User: The target is an SsgA family sporulation and cell division regulator from Amycolatopsis: MKITWLAEPMVKTGAVSYRIPVRMEYDPAYDPYAVALRFLPAGRVLTWLLARDLLRDGLSRMAGEGDVQVTPGAVTVGVHLCSDAGEALAVFARDDVTQFLRSTYIEVPDGTEAGHIDWDRFPGVAA

The starting antibody Fv is: VH: EVQLVESGGGLVQPGGSLRLSCAASGFTIDIIPMSWVRQAPGKGLEWVSVITFDGDTYYADSVKGRFTISRHNSKNTLYLQMNSLRAEDTAVYYCARDDYRRPVWGQGTTVTVSS VL: DIVMTQSPSFLSASVGDRVTITCRASQGIGNNYLAWYQQKPGKAPKLLIYAASKLQSGVPSRFSGSGSGTEFTLTISSLQPEDFATYYCQQYFGPYPWTFGQGTKLEIK

Predicted starting complex, target first:
Amino acid sequence: MKITWLAEPMVKTGAVSYRIPVRMEYDPAYDPYAVALRFLPAGRVLTWLLARDLLRDGLSRMAGEGDVQVTPGAVTVGVHLCSDAGEALAVFARDDVTQFLRSTYIEVPDGTEAGHIDWDRFPGVAA
Amino acid sequence: EVQLVESGGGLVQPGGSLRLSCAASGFTIDIIPMSWVRQAPGKGLEWVSVITFDGDTYYADSVKGRFTISRHNSKNTLYLQMNSLRAEDTAVYYCARDDYRRPVWGQGTTVTVSS
Amino acid sequence: DIVMTQSPSFLSASVGDRVTITCRASQGIGNNYLAWYQQKPGKAPKLLIYAASKLQSGVPSRFSGSGSGTEFTLTISSLQPEDFATYYCQQYFGPYPWTFGQGTKLEIK
């Protein structure tokens, strides 16, 4: 079952800070190991994919993978995003991230992700 | 280009104080954890302190209570206030941005604590 | 704190040699949380390897990293004159501090 949580992190780019709506999504039929952060500035959708366990680990310690680094704050979680175009920090309320992840782990418990793969989408990989 | 430039090192007597500065360019100082790492003459690297994006601070036990990390976001500058200095604080002090994949280090500034 | 121990502390080698440096953690660390740095006298450390085995951009392919859990290695497959330096491992797995190994000094024979 696809899980969606809406948030409005403070996004810092250079000297500018502003709130951006973000849809946090988990679709275990598509990829039970990943979450999507879909930033919705001014009618655009900018999508960042990251490991679900990277976001979880970032609640208690700095964690990094690919172009994403997640760092805990006292009541916030910082998601640092880096690309060829530049870098930004998205500061989420800790409770939003925690509740989103809790919902995803209720649907697909840690260590059970492989049982939720849609094998019809990956014909070369048998369950 | 991301760069870090330390300054404020020098010779100081035991019990004295010194403030180190680290000027950042190419990024804003509050989007990623920033740390101080020191290296005593002929010794290895020792983590000293960090300030996170959210302003939380952490210190090595050897400096806790004596050193204070801070930043000034409009000046894009990281600081290390060092009080009650001792001979064992003699080192080159580096500032670093704690990006696990693309770390950046300054050139270092030397602190010598000697009678 | 997670203690990182390097072996050897000192190594003398010739240009063209294959060199291996080992780093041991006092407790298991997660796969993506081990770095290798190179430091030349009077210079800041330079990242070579991140996530135990991933080569940093601009680092020659003669450098490689491997390992997991508590034991990690840095290998230089064919030593070049510019590779004489001190090498450090660092863990960034645990809560702060992100501890360094004591270093391995690599000198020309």

How does it sit?

Expert: All structures and binding effects here are computed, not measured. Numbering runs sequentially along each chain.

The heavy chain makes most of the contacts. Its Phe53, Ile31 and Ile32 lie across the target's strands, while its CDR-H3 meets the stretch from Gly64 to Gln69. Heavy Asp30, Arg97, Arg101 and Arg102 form salt bridges. The light chain rests against target Arg61, Met62 and Ala63.

User: What happens with asparagine in place of heavy Tyr100?

Expert: Predicted binding is much weaker. Tyrosine lies against target Gly64, Glu65 and Gln69, hydrogen-bonds to the backbone of Glu65 and Gly66, and bonds to Gln69 through its own backbone. Asparagine only grazes Met62 and Gln69. It is probably too small to cover the surface that the ring does.

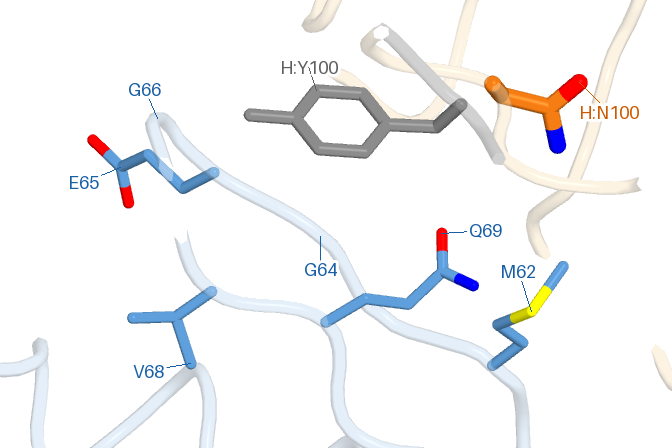
Asparagine in place of heavy Tyr100 near target Met62, Gly64 and Gln69, with the old side chain gray, the new one orange and target residues blue. Each close-up shows one of several predicted models, with close polar atoms joined by dashes; the discussion ignores those that don't recur across predictions.

User: And serine in place of heavy Ile31, tyrosine in place of heavy Asp54 and asparagine in place of heavy Tyr100?

Expert: This candidate is predicted to bind far worse, with no reliable placement. Ile31 normally contacts target His80, Glu87 and Leu89, and Asp54 hydrogen-bonds to Thr76. The asparagine is already costly alone, so the other mutations cannot be judged.

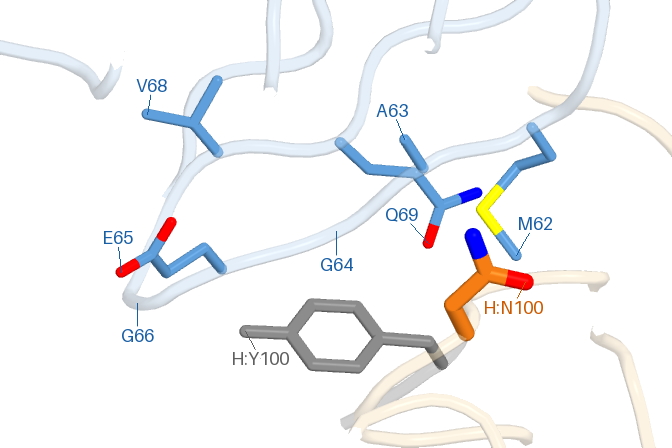
Asparagine in place of heavy Tyr100, overlaid on the earlier pose near target Gly64, Glu65 and Gln69.

User: What about asparagine in place of heavy Asp30, glutamate in place of heavy Tyr100 and phenylalanine in place of light Tyr92?

Expert: The combination is predicted to be strongly deleterious, and its pose is uncertain. It removes the charge that pairs with target Lys12 and may put an acid near target Glu65. Light Tyr92 only brushes target Met62 beforehand. No single cause is isolated.

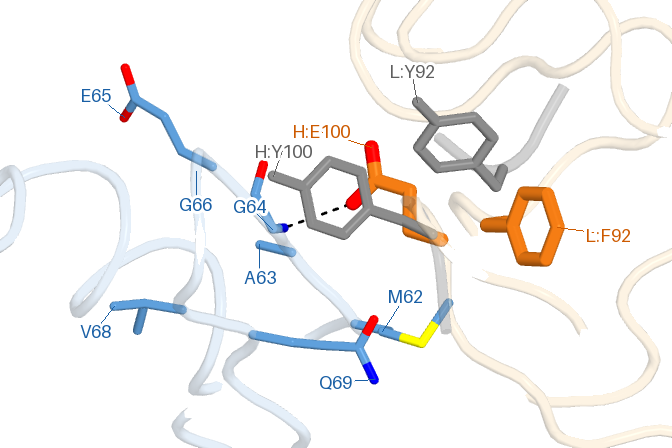
Glutamate in place of heavy Tyr100 and phenylalanine in place of light Tyr92, near target Met62, Glu65 and Gln69.

User: How about histidine in place of heavy Tyr100, proline in place of light Tyr33 and phenylalanine in place of light Trp98?

Expert: Predicted binding is stronger, and this becomes the running best with all three mutations. Histidine keeps the contact with target Gly64 and the backbone hydrogen bonds, and adds a bond to Gln69. A flat, polar ring plausibly suits this exposed backbone. Proline gives up the contact with target Ala63, phenylalanine still meets Met62, and light Asn31 gains a hydrogen bond to target Asp57. The credit belongs to the set.

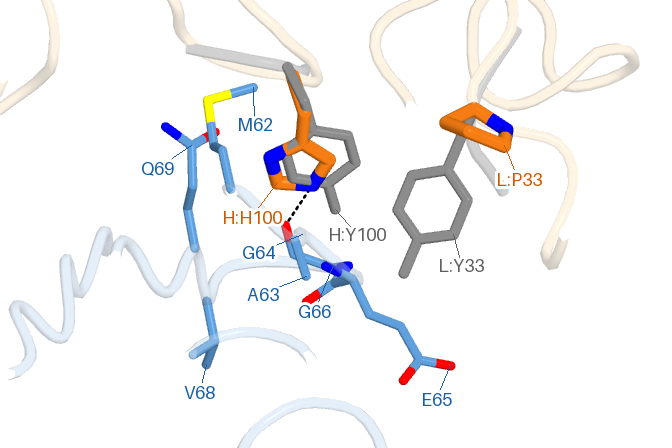
Histidine in place of heavy Tyr100 and proline in place of light Tyr33, near target Ala63, Gly64 and Gln69.

User: On that design, what of glutamate in place of heavy Thr28, leucine in place of heavy Phe53 and serine in place of heavy Arg97?

Expert: It is a far poorer predicted binder, with no dependable pose. In the running best, Thr28 hydrogen-bonds to the backbone of target Gly14, Phe53 covers a broad patch, and Arg97 pairs with target Glu87. Any of these changes could matter.

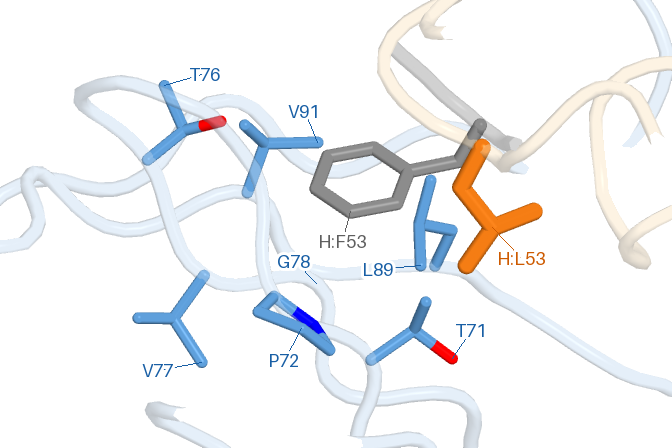
Leucine in place of heavy Phe53, overlaid on the earlier pose near target Thr71, Gly78 and Leu89.

User: And leucine in place of heavy Phe53 alone?

Expert: That is enough to make predicted binding much weaker and the pose uncertain. Phenylalanine spans target Thr71, Pro72, Gly73, Thr76, Val77, Gly78, Leu89 and Val91. Gly78 has no side chain, which likely leaves a floor that suits a flat ring better than branched leucine.

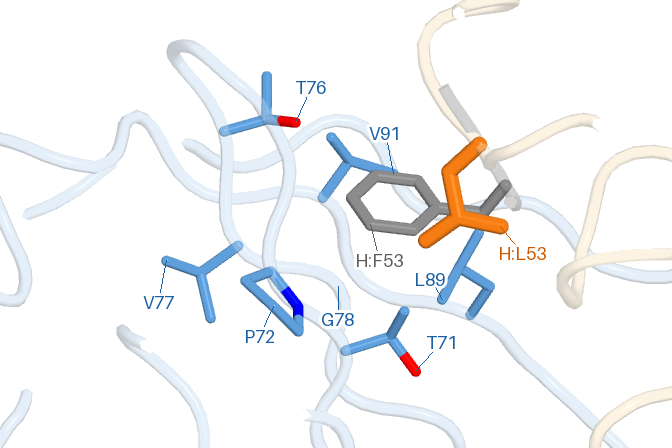
Leucine in place of heavy Phe53, near target Thr71, Gly78, Leu89 and Val91.

User: What does alanine in place of heavy Arg101 do?

Expert: The mutation is predicted to be beneficial and joins the running best. Arginine forms a salt bridge with target Asp67 and hydrogen-bonds to the backbone of Gly66, which alanine merely grazes. Heavy His100 gains close contact with target Gln69, while light Phe93 loses its backbone bond to target Arg61. These contacts do not readily explain the gain, though heavy Arg102 also pairs with Asp67 and may make Arg101 redundant.

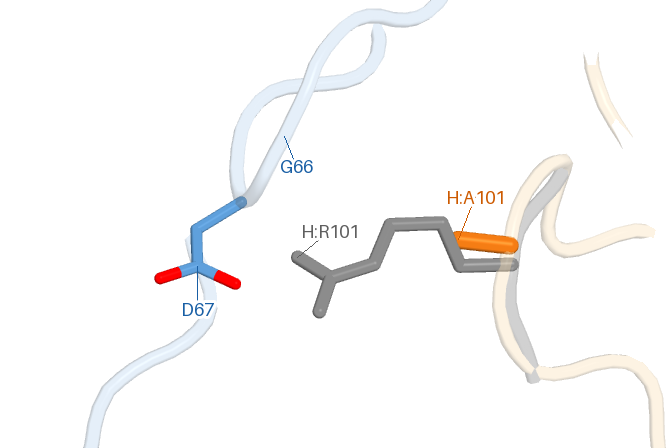
Alanine in place of heavy Arg101, near target Gly66 and Asp67.

User: Next, valine in place of heavy Ile31, threonine in place of heavy Pro33 and methionine in place of heavy Phe53?

Expert: Binding is predicted to be far worse, and no clear pose emerges. The mutations shorten the side chain against target Leu89, remove the ring over Gly78, and replace a proline that touches the target only lightly but may shape its loop. Their effects cannot be separated.

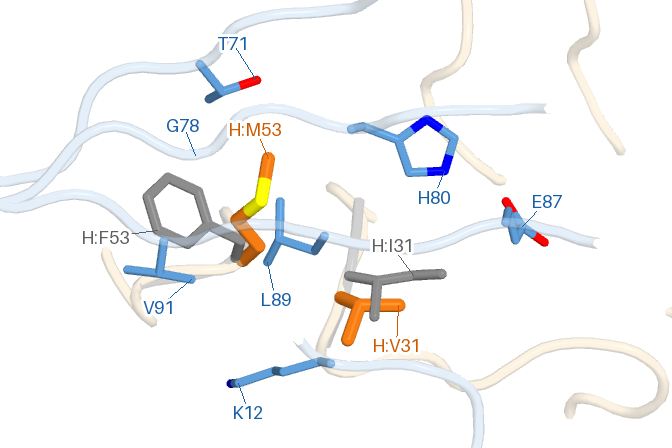
Methionine in place of heavy Phe53 and valine in place of heavy Ile31, overlaid on the earlier pose near target Gly78, His80 and Leu89.

User: And serine in place of heavy Asp30, valine in place of heavy Phe53 and valine in place of light Tyr92?

Expert: This is a much poorer predicted binder whose placement is unresolved. It gives up the charge facing target Lys12, the ring over Gly78 and the ring that now rests on Met62. Valine plausibly covers too little, but no mutation is isolated.

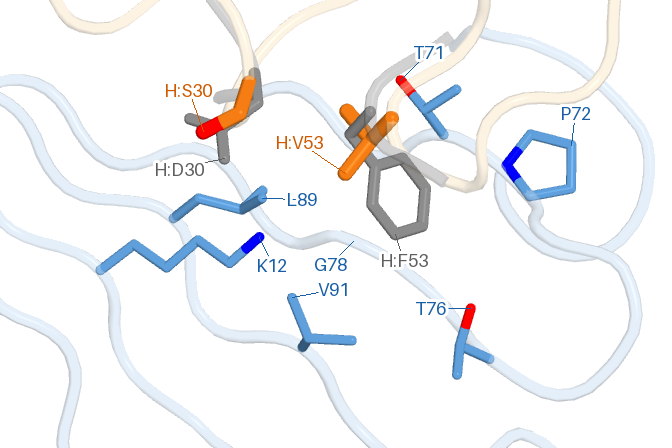
Valine in place of heavy Phe53 and serine in place of heavy Asp30, overlaid on the earlier pose near target Lys12, Gly78 and Leu89.

User: What about leucine in place of heavy Thr28, glutamate in place of heavy Asp98 and proline in place of heavy Ala101?

Expert: Predicted binding is far weaker, without a trustworthy pose. Leucine lacks the hydroxyl that probably bonds to target Gly14. Asp98 binds target Gln69 through its backbone, so a reshaping of CDR-H3 by glutamate or proline could also contribute.

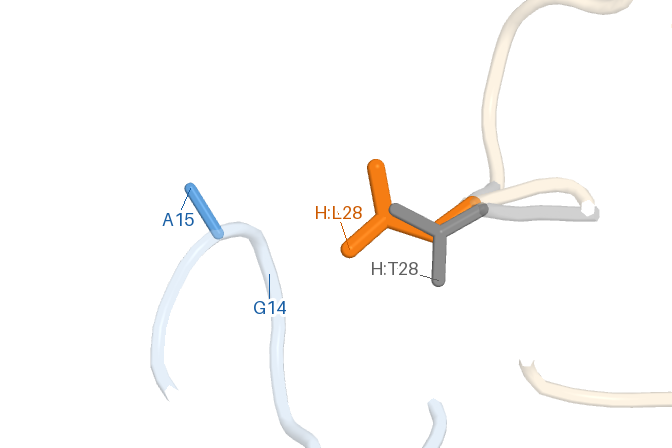
Leucine in place of heavy Thr28, near target Gly14 and Ala15.

User: How do serine in place of heavy Pro33, lysine in place of heavy Arg97 and isoleucine in place of light Phe98 fare?

Expert: Together they are predicted to be highly deleterious. Lysine keeps the salt bridge to target Glu87, but serine makes no lasting contact and isoleucine only skims Met62. Heavy Asp99 now sits near the like-charged Glu87. Heavy His100 loses contact with target Glu65, and light Asn31 loses its bond to Asp57. Heavy Arg102 gains contact with target Cys82, apparently too little to compensate.

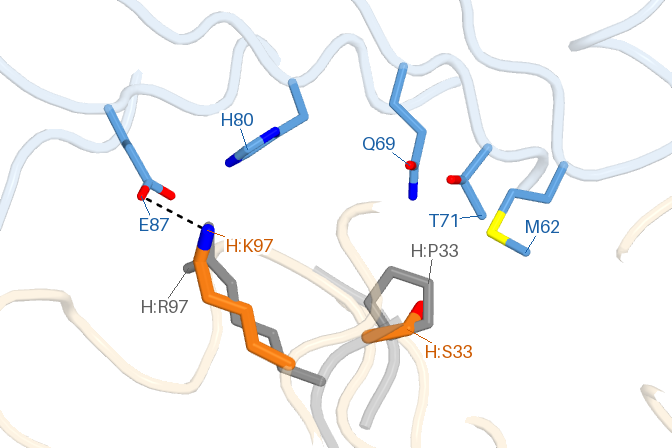
Lysine in place of heavy Arg97 and serine in place of heavy Pro33, near target Gln69, His80 and Glu87.

User: And alanine in place of heavy Asp30, leucine in place of heavy His100 and leucine in place of light Tyr92?

Expert: The candidate is predicted to bind much worse and has no settled pose. Alanine cannot pair with target Lys12, leucine's side chain cannot hydrogen-bond to Gly66, and Met62 loses an aromatic neighbor. Which matters most is unclear.

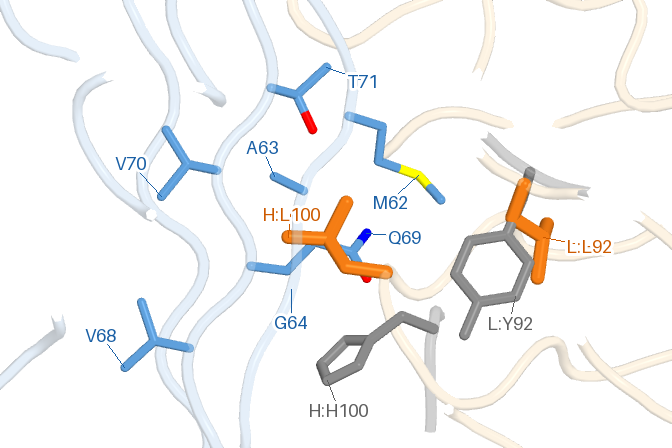
Leucine in place of both heavy His100 and light Tyr92, overlaid on the earlier pose near target Met62, Gly64 and Gln69.

User: What happens with arginine in place of heavy Ile32?

Expert: Predicted binding is much weaker, and the pose becomes doubtful. Isoleucine rests against target His80. A long, charged side chain probably fits that spot poorly, even with target Glu87 nearby.

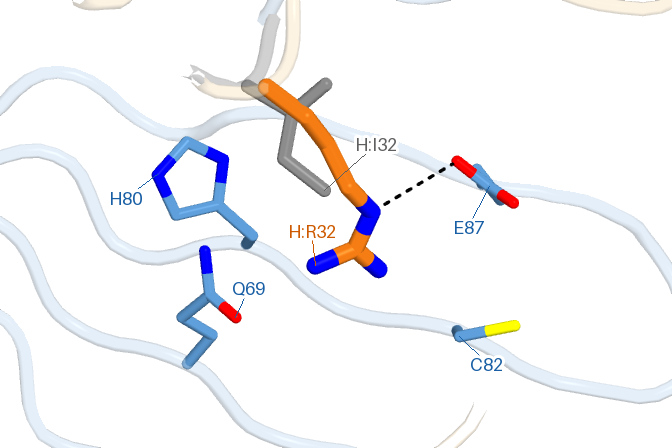
Arginine in place of heavy Ile32, near target His80, Cys82 and Glu87.

User: And methionine in place of heavy Phe53 alone?

Expert: It is a poorer predicted binder, though the drop is smaller than with leucine. Methionine still reaches target Thr71, Gly78 and Leu89 but loses the rest of the patch, and heavy Asp54 loses a hydrogen bond to the backbone of target Ala74. Its flexible chain seems to substitute only partly for the ring.

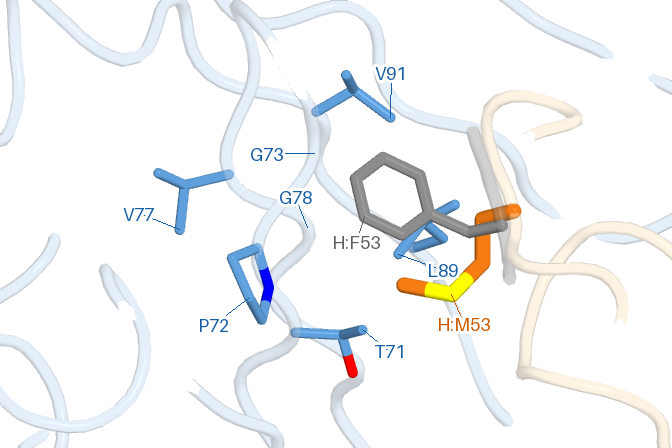
Methionine in place of heavy Phe53, near target Thr71, Gly78 and Leu89.

User: What of asparagine in place of heavy Ile31, with arginine in place of both heavy Asp98 and heavy His100?

Expert: The set is predicted to be severely deleterious, leaving no credible pose. It puts a polar group where isoleucine meets target Leu89, and bulky positive charges at positions whose backbones bond to Gln69. Either could be responsible.

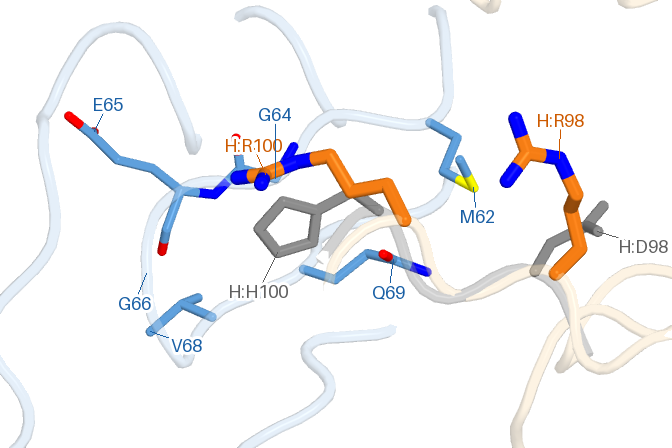
Arginine in place of both heavy His100 and heavy Asp98, overlaid on the earlier pose near target Gly64, Glu65 and Gln69.

User: Which design is best overall, and what does this target want?

Expert: The best carries heavy His100 and Ala101 with light Pro33 and Phe98. It is predicted to bind far better than the start, with a confidently modelled interface: VH: EVQLVESGGGLVQPGGSLRLSCAASGFTIDIIPMSWVRQAPGKGLEWVSVITFDGDTYYADSVKGRFTISRHNSKNTLYLQMNSLRAEDTAVYYCARDDHARPVWGQGTTVTVSS VL: DIVMTQSPSFLSASVGDRVTITCRASQGIGNNPLAWYQQKPGKAPKLLIYAASKLQSGVPSRFSGSGSGTEFTLTISSLQPEDFATYYCQQYFGPYPFTFGQGTKLEIK

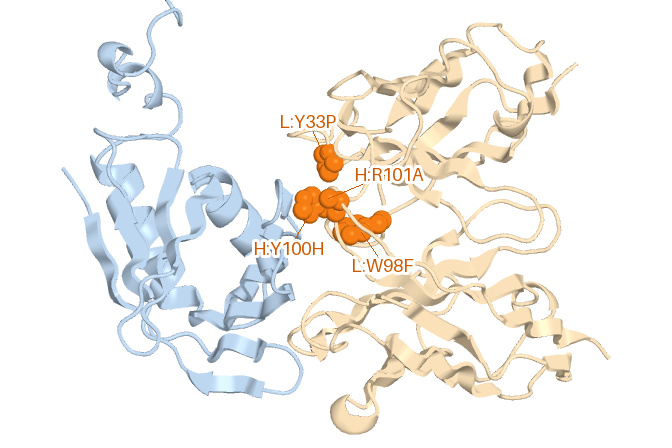
The final complex, with the target pale blue, the binder pale orange and side chains that differ from the start as orange spheres.

The predictions favor phenylalanine at heavy 53 over target Gly78 and Leu89, isoleucine at heavy 32 against His80, and a ring capable of hydrogen bonding at heavy 100 beside Gly64 to Gln69. At heavy 101, alanine is preferred to arginine despite the lost salt bridge.

Other contacts look worth keeping, though none is tested alone. Heavy Asp30, Arg97 and Arg102 pair with target Lys12, Glu87 and Asp67, respectively. Heavy Thr28, Asp54 and Asp98 supply hydrogen bonds, heavy Ile31 meets target Leu89, and light Tyr92 and Phe98 contact target Met62.

The predictions argue most clearly against leucine or methionine at heavy 53, asparagine at heavy 100 and arginine at heavy 32.